Antibody changes at a helical site on a KTSC domain protein

A phenylalanine stood out on the helical face of the target, a KTSC domain protein from Clostridiaceae, with nonpolar side chains from the binder gathered around it. The binder was an antibody Fv made of a heavy and a light variable domain.

Target sequence: MKMINISTGNIVSIGYDESRKVLRVKLKNSTYEYNRVPKNILRDFLNDLNKTKFYNSIIRHFYSVHKVR

Starting design: VH: QVQLQESGPGLVKPSETLSLTCTVSGGSGSLVMFSWIRQPPGKGLEWIGYITQDGNTKYNPSLKSRVTISVDTAKNQFSLNLNSVTAADTAVYYCARLSAQYDDSKRETTLSEVWGQGTPVTVSS VL: DIVMTQSPLSLPVTPGEPASMSCRSSQSLVLNNGDDMLDWYLQKPGQSPQLLIYLASYRASGVSDRFSGSGSGTNFTLKISRVEAEDVGVYYCMQDLQFPYTFGPGTKVDIK

Numbering runs sequentially along each chain rather than by an antibody scheme, and binder residues are marked heavy or light. The phenylalanine was target F62. The heavy chain also reached target R36 and the stretch around target L49, while the light chain lay along target K53, N56 and R60. All structures and binding effects here are computed estimates that await experimental testing.

1. The first mutant combined heavy L31I, D54P and Y102W with light Y58R. Heavy L31 had rested against target I41, I58, F62 and Y63, heavy D54 had formed a salt bridge with target R36, and heavy Y102 had touched target D44. Light Y58 had hydrogen-bonded to target N50 and leaned on target K53. The predicted interaction with the target suffered, and the starting design was kept. The mutant could not be placed reliably, so removal of the salt bridge's carboxylate was only one possible cause.

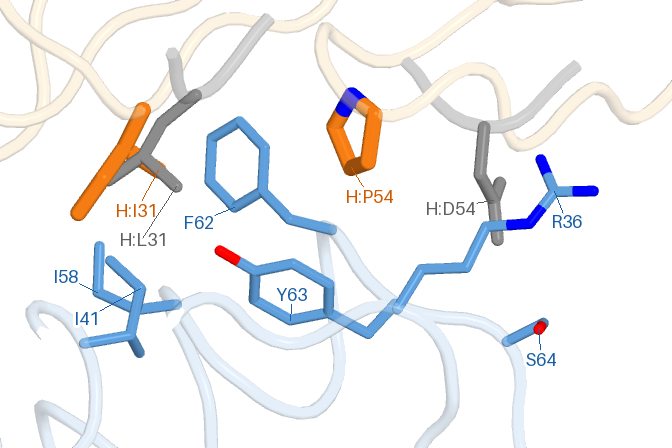
Heavy L31I and D54P near target R36, I41 and F62, with old side chains gray, new ones orange and target residues blue. In every panel, a dashed line is a polar contact in that particular model; some don't hold up in repeat predictions, and the text doesn't count them.

2. Heavy V32P was paired with heavy R107P. The valine had only grazed target F62. The arginine, in CDR-H3, had hydrogen-bonded to the backbone of target N47 and lain against target L49, also bonding to it backbone to backbone. Carrying both prolines, the binder was predicted to be far weaker than the starting design. No dependable pose emerged. Proline lacks a backbone NH and restricts loop shape, which plausibly disrupted the pairing with target L49, though either change could have contributed.

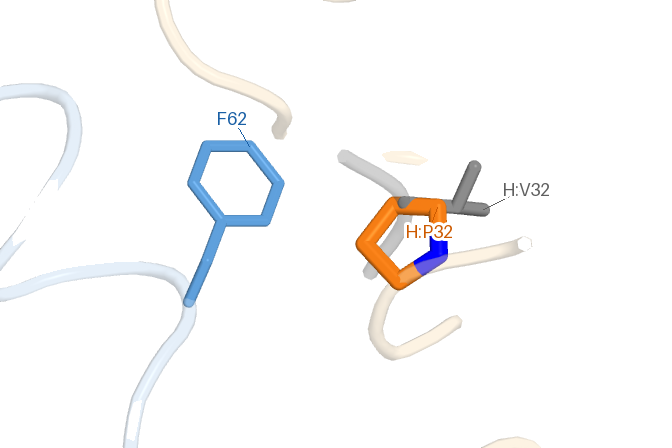
Heavy V32P beside target F62, laid onto the earlier design's pose.

3. Heavy S99G came with light Y58P. The serine had brushed target F62, and the tyrosine had engaged target N50 and K53. Grafting the pair onto the starting design loosened its predicted grip. The bound arrangement was uncertain, but glycine may have slackened CDR-H3, and proline offered neither the ring nor the hydroxyl of tyrosine.

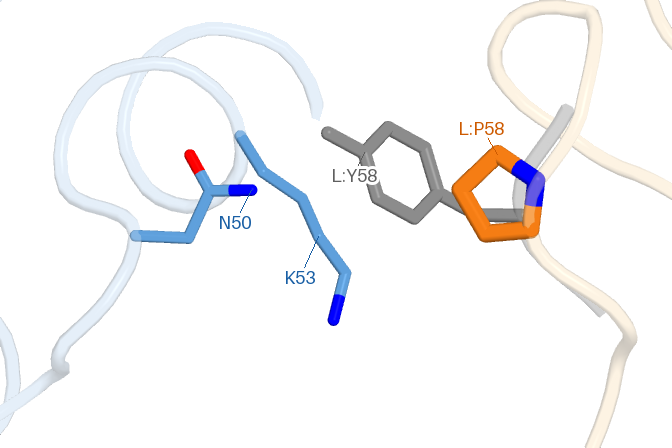
Light Y58P with target N50 and K53, superimposed on the earlier pose.

4. Heavy R107I alone replaced the arginine that had held target N47 and L49. In terms of predicted binding, it made the binder far inferior to the starting design. No trustworthy placement was found. Isoleucine cannot hydrogen-bond through its side chain and branches close to the backbone, so it may have both removed a polar contact and distorted the loop.

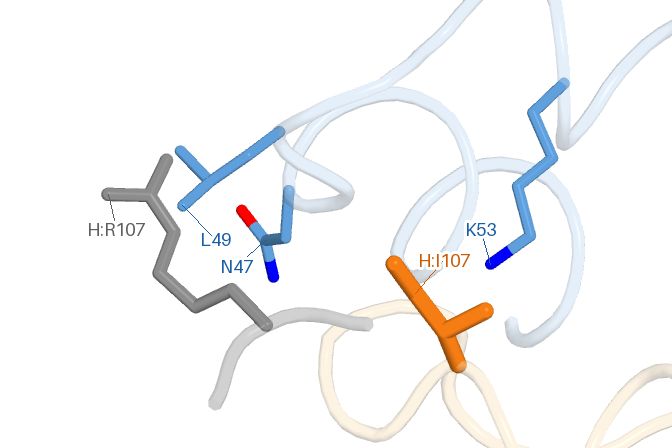
Heavy R107I with target N47, L49 and K53, superimposed on the earlier pose.

5. Heavy N56I and R107Q changed an asparagine that had skimmed target S64 and the arginine beside target N47 and L49. The pair was unfavorable for modelled binding and was dropped. Heavy I56 only grazed target R36 and S64. Heavy Q107 still touched target L49 but lacked the arginine's hydrogen bonds, a likely cost. Elsewhere, heavy E108 approached the similarly charged target D48, and heavy L31 and Y102 left target I58 and D44, respectively.

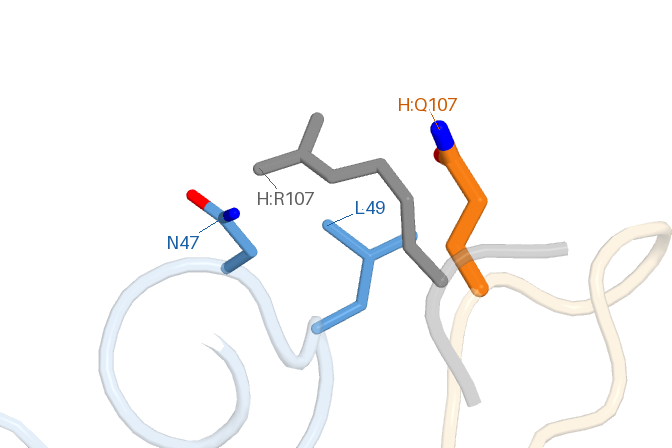
Heavy R107Q beside target N47 and L49.

6. Heavy M33I altered a CDR-H1 methionine lying against target F62. Applied to the starting design, it yielded a binder of roughly equivalent predicted strength and was not kept. Isoleucine preserved the contact, and light M37 gained one with target R60. Either nonpolar side chain apparently served to cover this part of the phenylalanine.

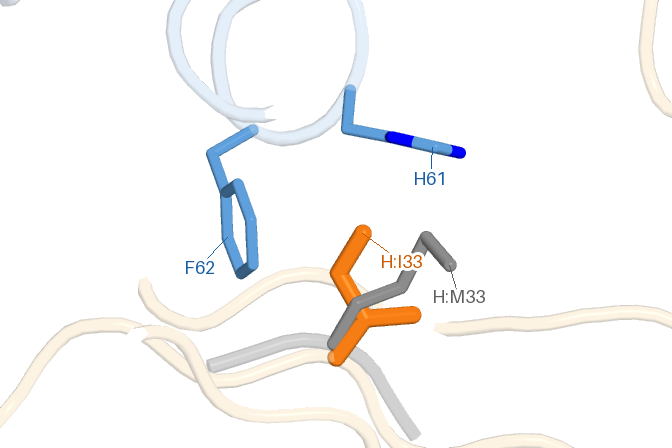
Heavy M33I beside target H61 and F62.

7. Light L31F changed a CDR-L1 leucine that had sat against target N56 and R60. The predicted interaction benefited, and this mutant became the best design so far. The ring stayed on target R60 and traded target N56 for L27, Y32 and Y55. It probably helped by reaching a nonpolar, aromatic patch beyond the span of leucine. Light N32 and M37 also settled against target L27 and N56, respectively, while heavy L31 drew away from target I58 and light N33 from target N10.

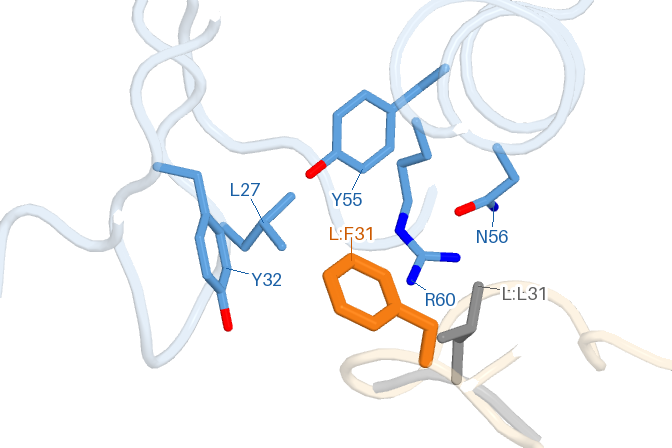
Light L31F among target L27, Y32, Y55, N56 and R60.

8. Light N32E changed the next residue, which had touched target L27 and hydrogen-bonded to target Y32 and, through its backbone, target N10. Carrying it, the binder was predicted to be little different from the best design so far, so asparagine stayed. Glutamate lay against target L27 and Y32 and bonded to target S30 and Y32, but no longer to N10. Gains and losses seemingly cancelled.

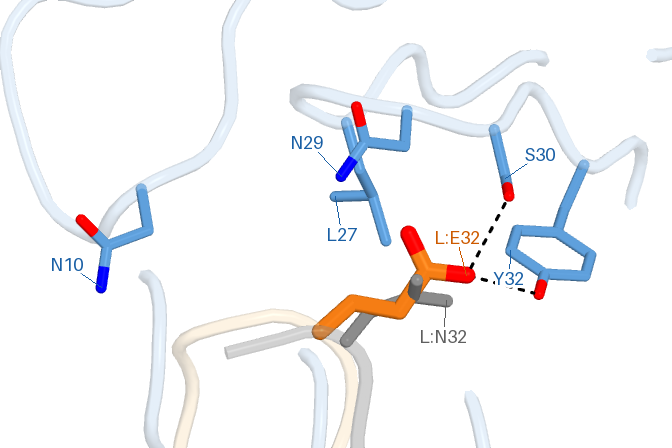
Light N32E with target N10, L27, S30 and Y32.

9. Heavy L31F and Y102F came together. The leucine had contacted target I41, F62 and Y63, and the tyrosine target D44, N47 and D48. Grafting them onto the best design so far weakened its modelled grip. Heavy F31 lost target Y63, and heavy F102 retained only target D48. Heavy L111 reached target F62, but the salt bridge to target R36 disappeared, as did the contact of light F31 with target L27. Added bulk at one site or the missing hydroxyl at the other may have shifted the fit.

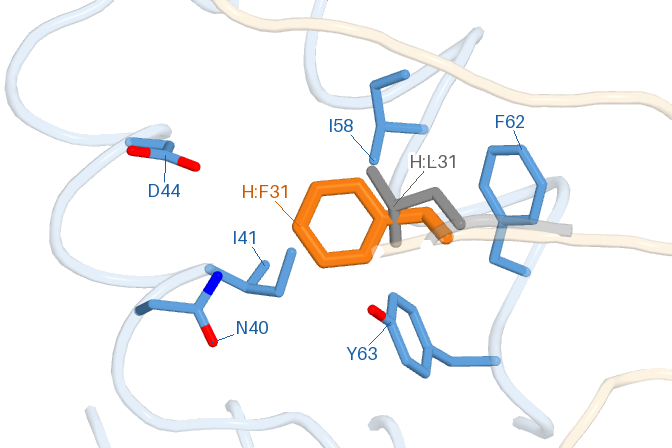
Heavy L31F near target I41, I58, F62 and Y63.

10. Heavy L111S replaced a CDR-H3 leucine resting on target S57. For binding the target, it was expected to make the binder far inferior to the best design so far. The complex could not be modelled with confidence, and the modest original contact did not explain so large a loss. Leucine may also have braced the loop in a way that small, polar serine could not.

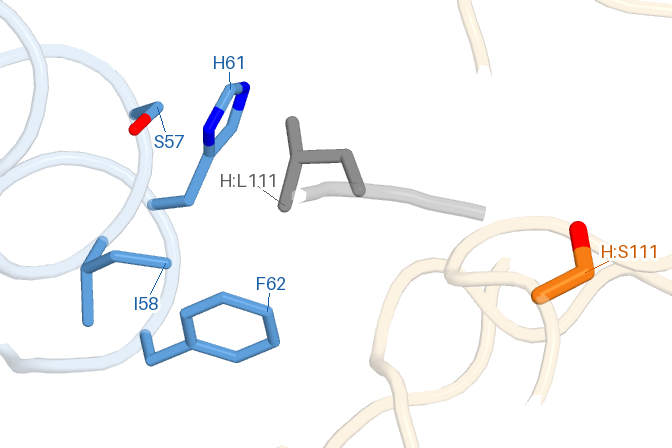
Heavy L111S with target S57, I58, H61 and F62, laid onto the earlier pose.

11. Heavy D54N and N56D moved a negative charge along CDR-H2. Heavy D54 had paired with target R36, while heavy N56 had scarcely reached target S64. The exchange was favorable for predicted binding and was carried forward. Heavy D56 took over the salt bridge and hydrogen-bonded to target S64, while heavy N54 lay against target R36 with hydrogen bonds involving each residue's backbone. The pair probably held the arginine more completely without giving up the charge attraction.

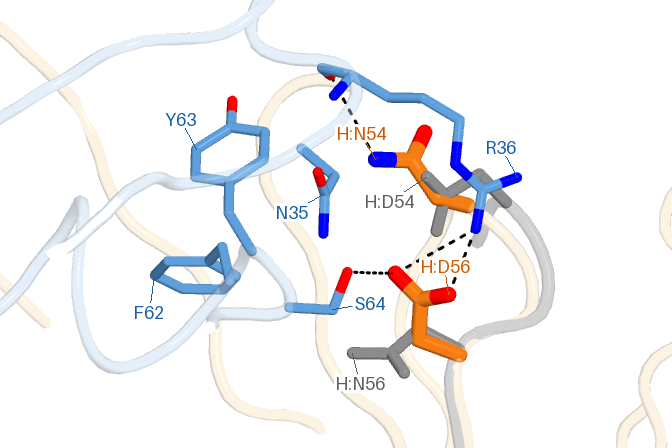
Heavy D54N and N56D around target R36 and S64.

12. Heavy L31V accompanied light L55Y. The heavy leucine had touched target I41, F62 and Y63, and the light one, in CDR-L2, target K53 and N56. Applied to the best design so far, they yielded a much looser predicted binder. Heavy V31 met target I58 and F62. Light Y55 spread over target N56, S57 and H61, hydrogen-bonding to the N56 backbone and to H61, while light Y54 lost target S57. The new contacts did not explain the drop, although the larger ring may have crowded its neighbors.

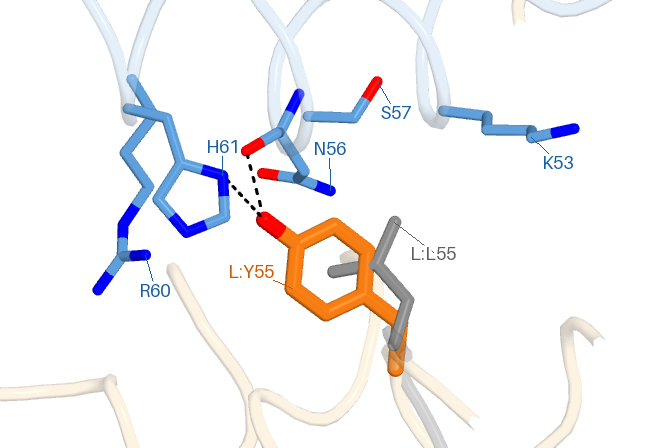
Light L55Y beside target K53, N56, S57 and H61.

13. Light M37Y changed a CDR-L1 methionine that had leaned on target N56. The computed interaction benefited, making this the best design so far. Tyrosine lay against target N56 and R60 and hydrogen-bonded to both, including the N56 backbone, while light L55 shifted from target K53 to S57. A rigid ring with a polar tip probably suited this polar stretch of helix better than methionine did.

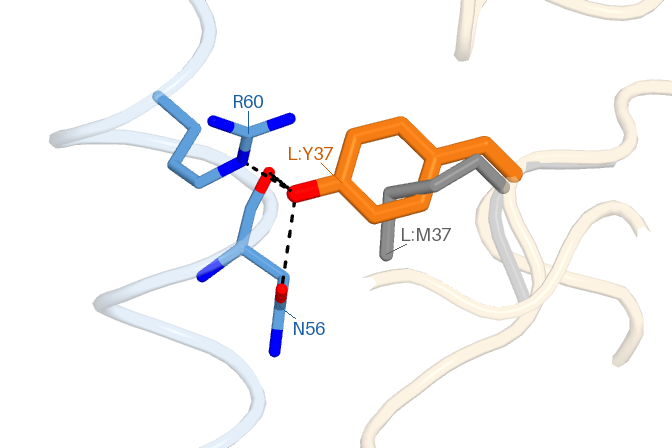
Light M37Y with target N56 and R60.

14. This mutant combined light N33L, Y37F, L55F and Y58R. Light N33 had grazed target N10 and N29, light Y37 had bonded to target N56 and R60, light L55 had touched target N56 and S57, and light Y58 had engaged target N50 and K53. Carrying all four, the binder was predicted to be far weaker than the best design so far. Light L33 remained peripheral, light F37 kept its packing without the hydrogen bonds, and light F55 lost target S57. Light R58 put positive charge near target K53, and light Y54 left target K53 and S57. Lost hydroxyls and repulsion were plausible causes, but neither was isolated.

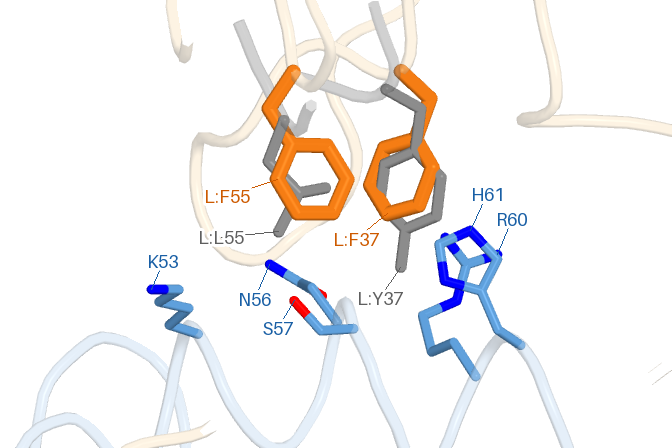
Light Y37F and L55F near target K53, N56, S57 and R60.

15. Heavy S99D altered the CDR-H3 serine at the fringe of target F62. Grafting it onto the best design so far left the predicted grip about the same, and serine was retained. Aspartate made no lasting contact with the target, which presumably explained why its charge mattered little.

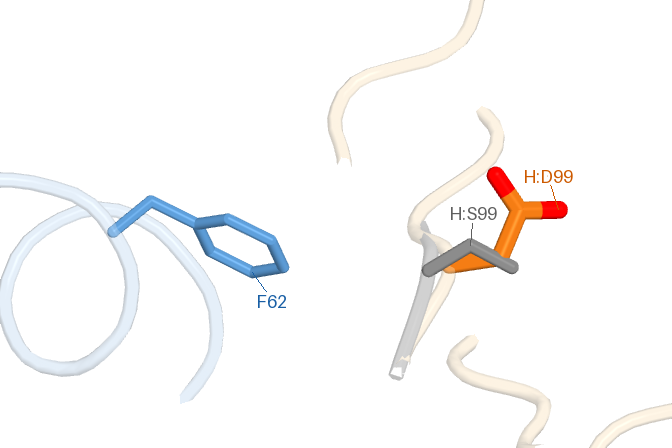
Heavy S99D near target F62.

16. Light N32P, Y37R, Y54V and Y58R were made together. Light N32 had contacted target N10, L27 and S30, and light Y37 target N56 and R60. The framework residue light Y54 had covered target K53 and S57, and light Y58 had met target N50 and K53. In computed binding, the mutant was far inferior to the best design so far. Light P32 kept target N10 and L27, and light R37 bonded to target N56 and H61 but sat near the positive target R60. Light V54 lost steady contact, and light R58 hardly reached target K53. Repulsion and the uncovering of that lysine may both have contributed.

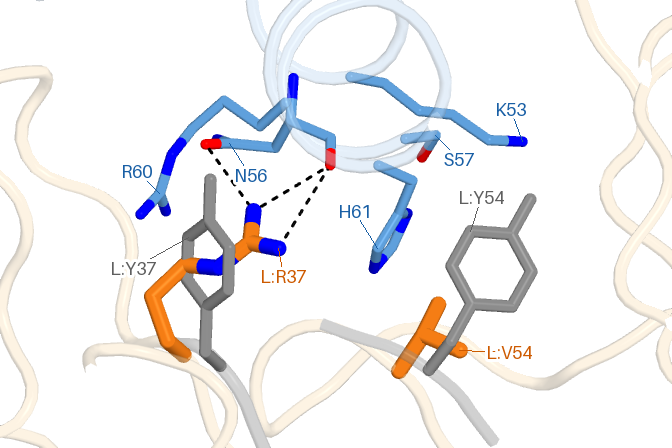
Light Y37R and Y54V near target K53, N56, S57 and R60.

17. Light N32E recurred in the updated design, where the asparagine had touched target L27 and bonded to target N10 and S30. It was essentially neutral for predicted binding and was not adopted. Glutamate preserved those contacts and added packing and a hydrogen bond with target Y32. The cost of stripping water from a carboxylate may have offset the gain.

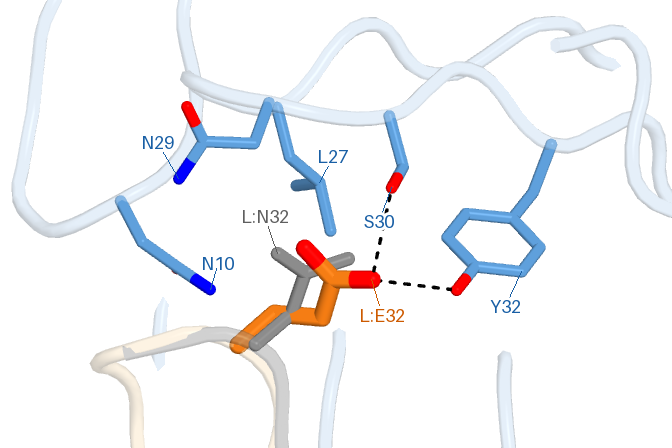
Light N32E among target N10, L27, S30 and Y32.

18. Heavy L31V, V32Y and T109N joined light L29V. Heavy L31 had touched target I41, F62 and Y63, heavy V32 had grazed target F62, and light L29 had lacked a steady target partner. Heavy T109 had hydrogen-bonded to target D48 and K53 and rested on target F54 and I58. Applied to the best design so far, the changes yielded a tighter predicted binder and were kept. Heavy V31 retained only target F62, while the other three reproduced their predecessors' contacts or lack of them. Heavy M33 gained target H61, heavy A100 moved from target F62 to I58, heavy Y102 left target D44 and D48, and heavy E108 neared target D48. These contacts did not explain the gain, and no single change could be credited.

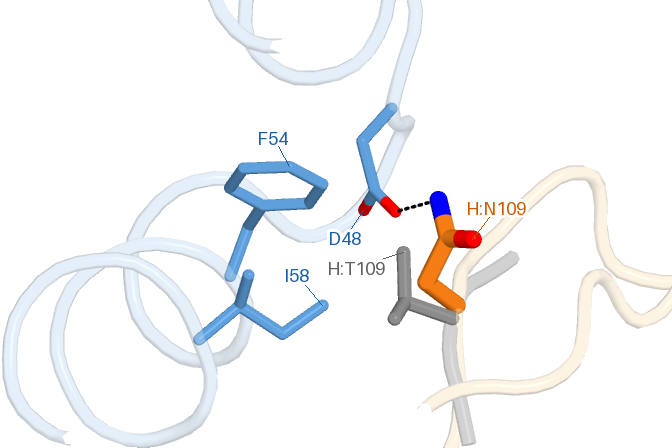
Heavy T109N with target D48, F54 and I58.

That mutant was the best overall, with a confidently modelled interface and far better predicted binding than the start. It carried heavy L31V, V32Y, D54N, N56D and T109N, and light L29V, L31F and M37Y.

Final design: VH: QVQLQESGPGLVKPSETLSLTCTVSGGSGSVYMFSWIRQPPGKGLEWIGYITQNGDTKYNPSLKSRVTISVDTAKNQFSLNLNSVTAADTAVYYCARLSAQYDDSKRENTLSEVWGQGTPVTVSS VL: DIVMTQSPLSLPVTPGEPASMSCRSSQSVVFNNGDDYLDWYLQKPGQSPQLLIYLASYRASGVSDRFSGSGSGTNFTLKISRVEAEDVGVYYCMQDLQFPYTFGPGTKVDIK

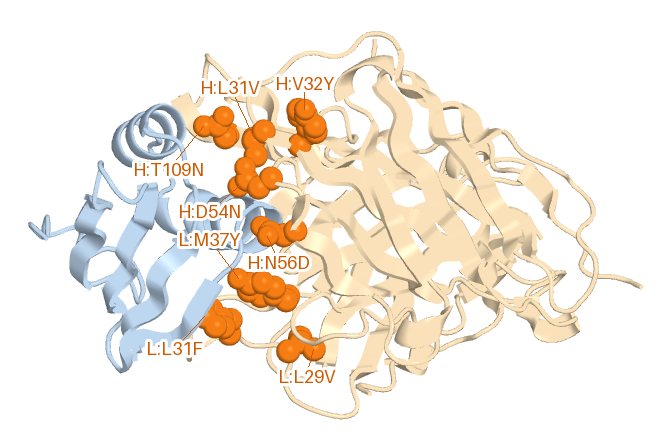
The final complex, with the target pale blue, the binder pale orange and side chains that differ from the start as orange spheres.

On the light chain, the predictions most clearly favored phenylalanine at 31, against target L27, Y32 and Y55, and tyrosine at 37, bonding to target N56 and R60. On the heavy chain, they favored an amide at 54 with a carboxylate at 56 around target R36, arginine at 107 beside target L49, and leucine at 111 against target S57. Nonpolar side chains at heavy 31, 33 and 98 covered target F62. Isoleucine at heavy 33, aspartate at heavy 99 and glutamate at light 32 were tolerated without benefit.

The predictions disfavored replacing heavy R107 or shrinking heavy L111 to serine. Less certainly, because the evidence came from combined changes, they favored keeping light Y54, L55 and Y58 along the target helix, and avoiding new prolines in the binding loops, bulky rings at light 55, and positive charges facing target K53 or R60.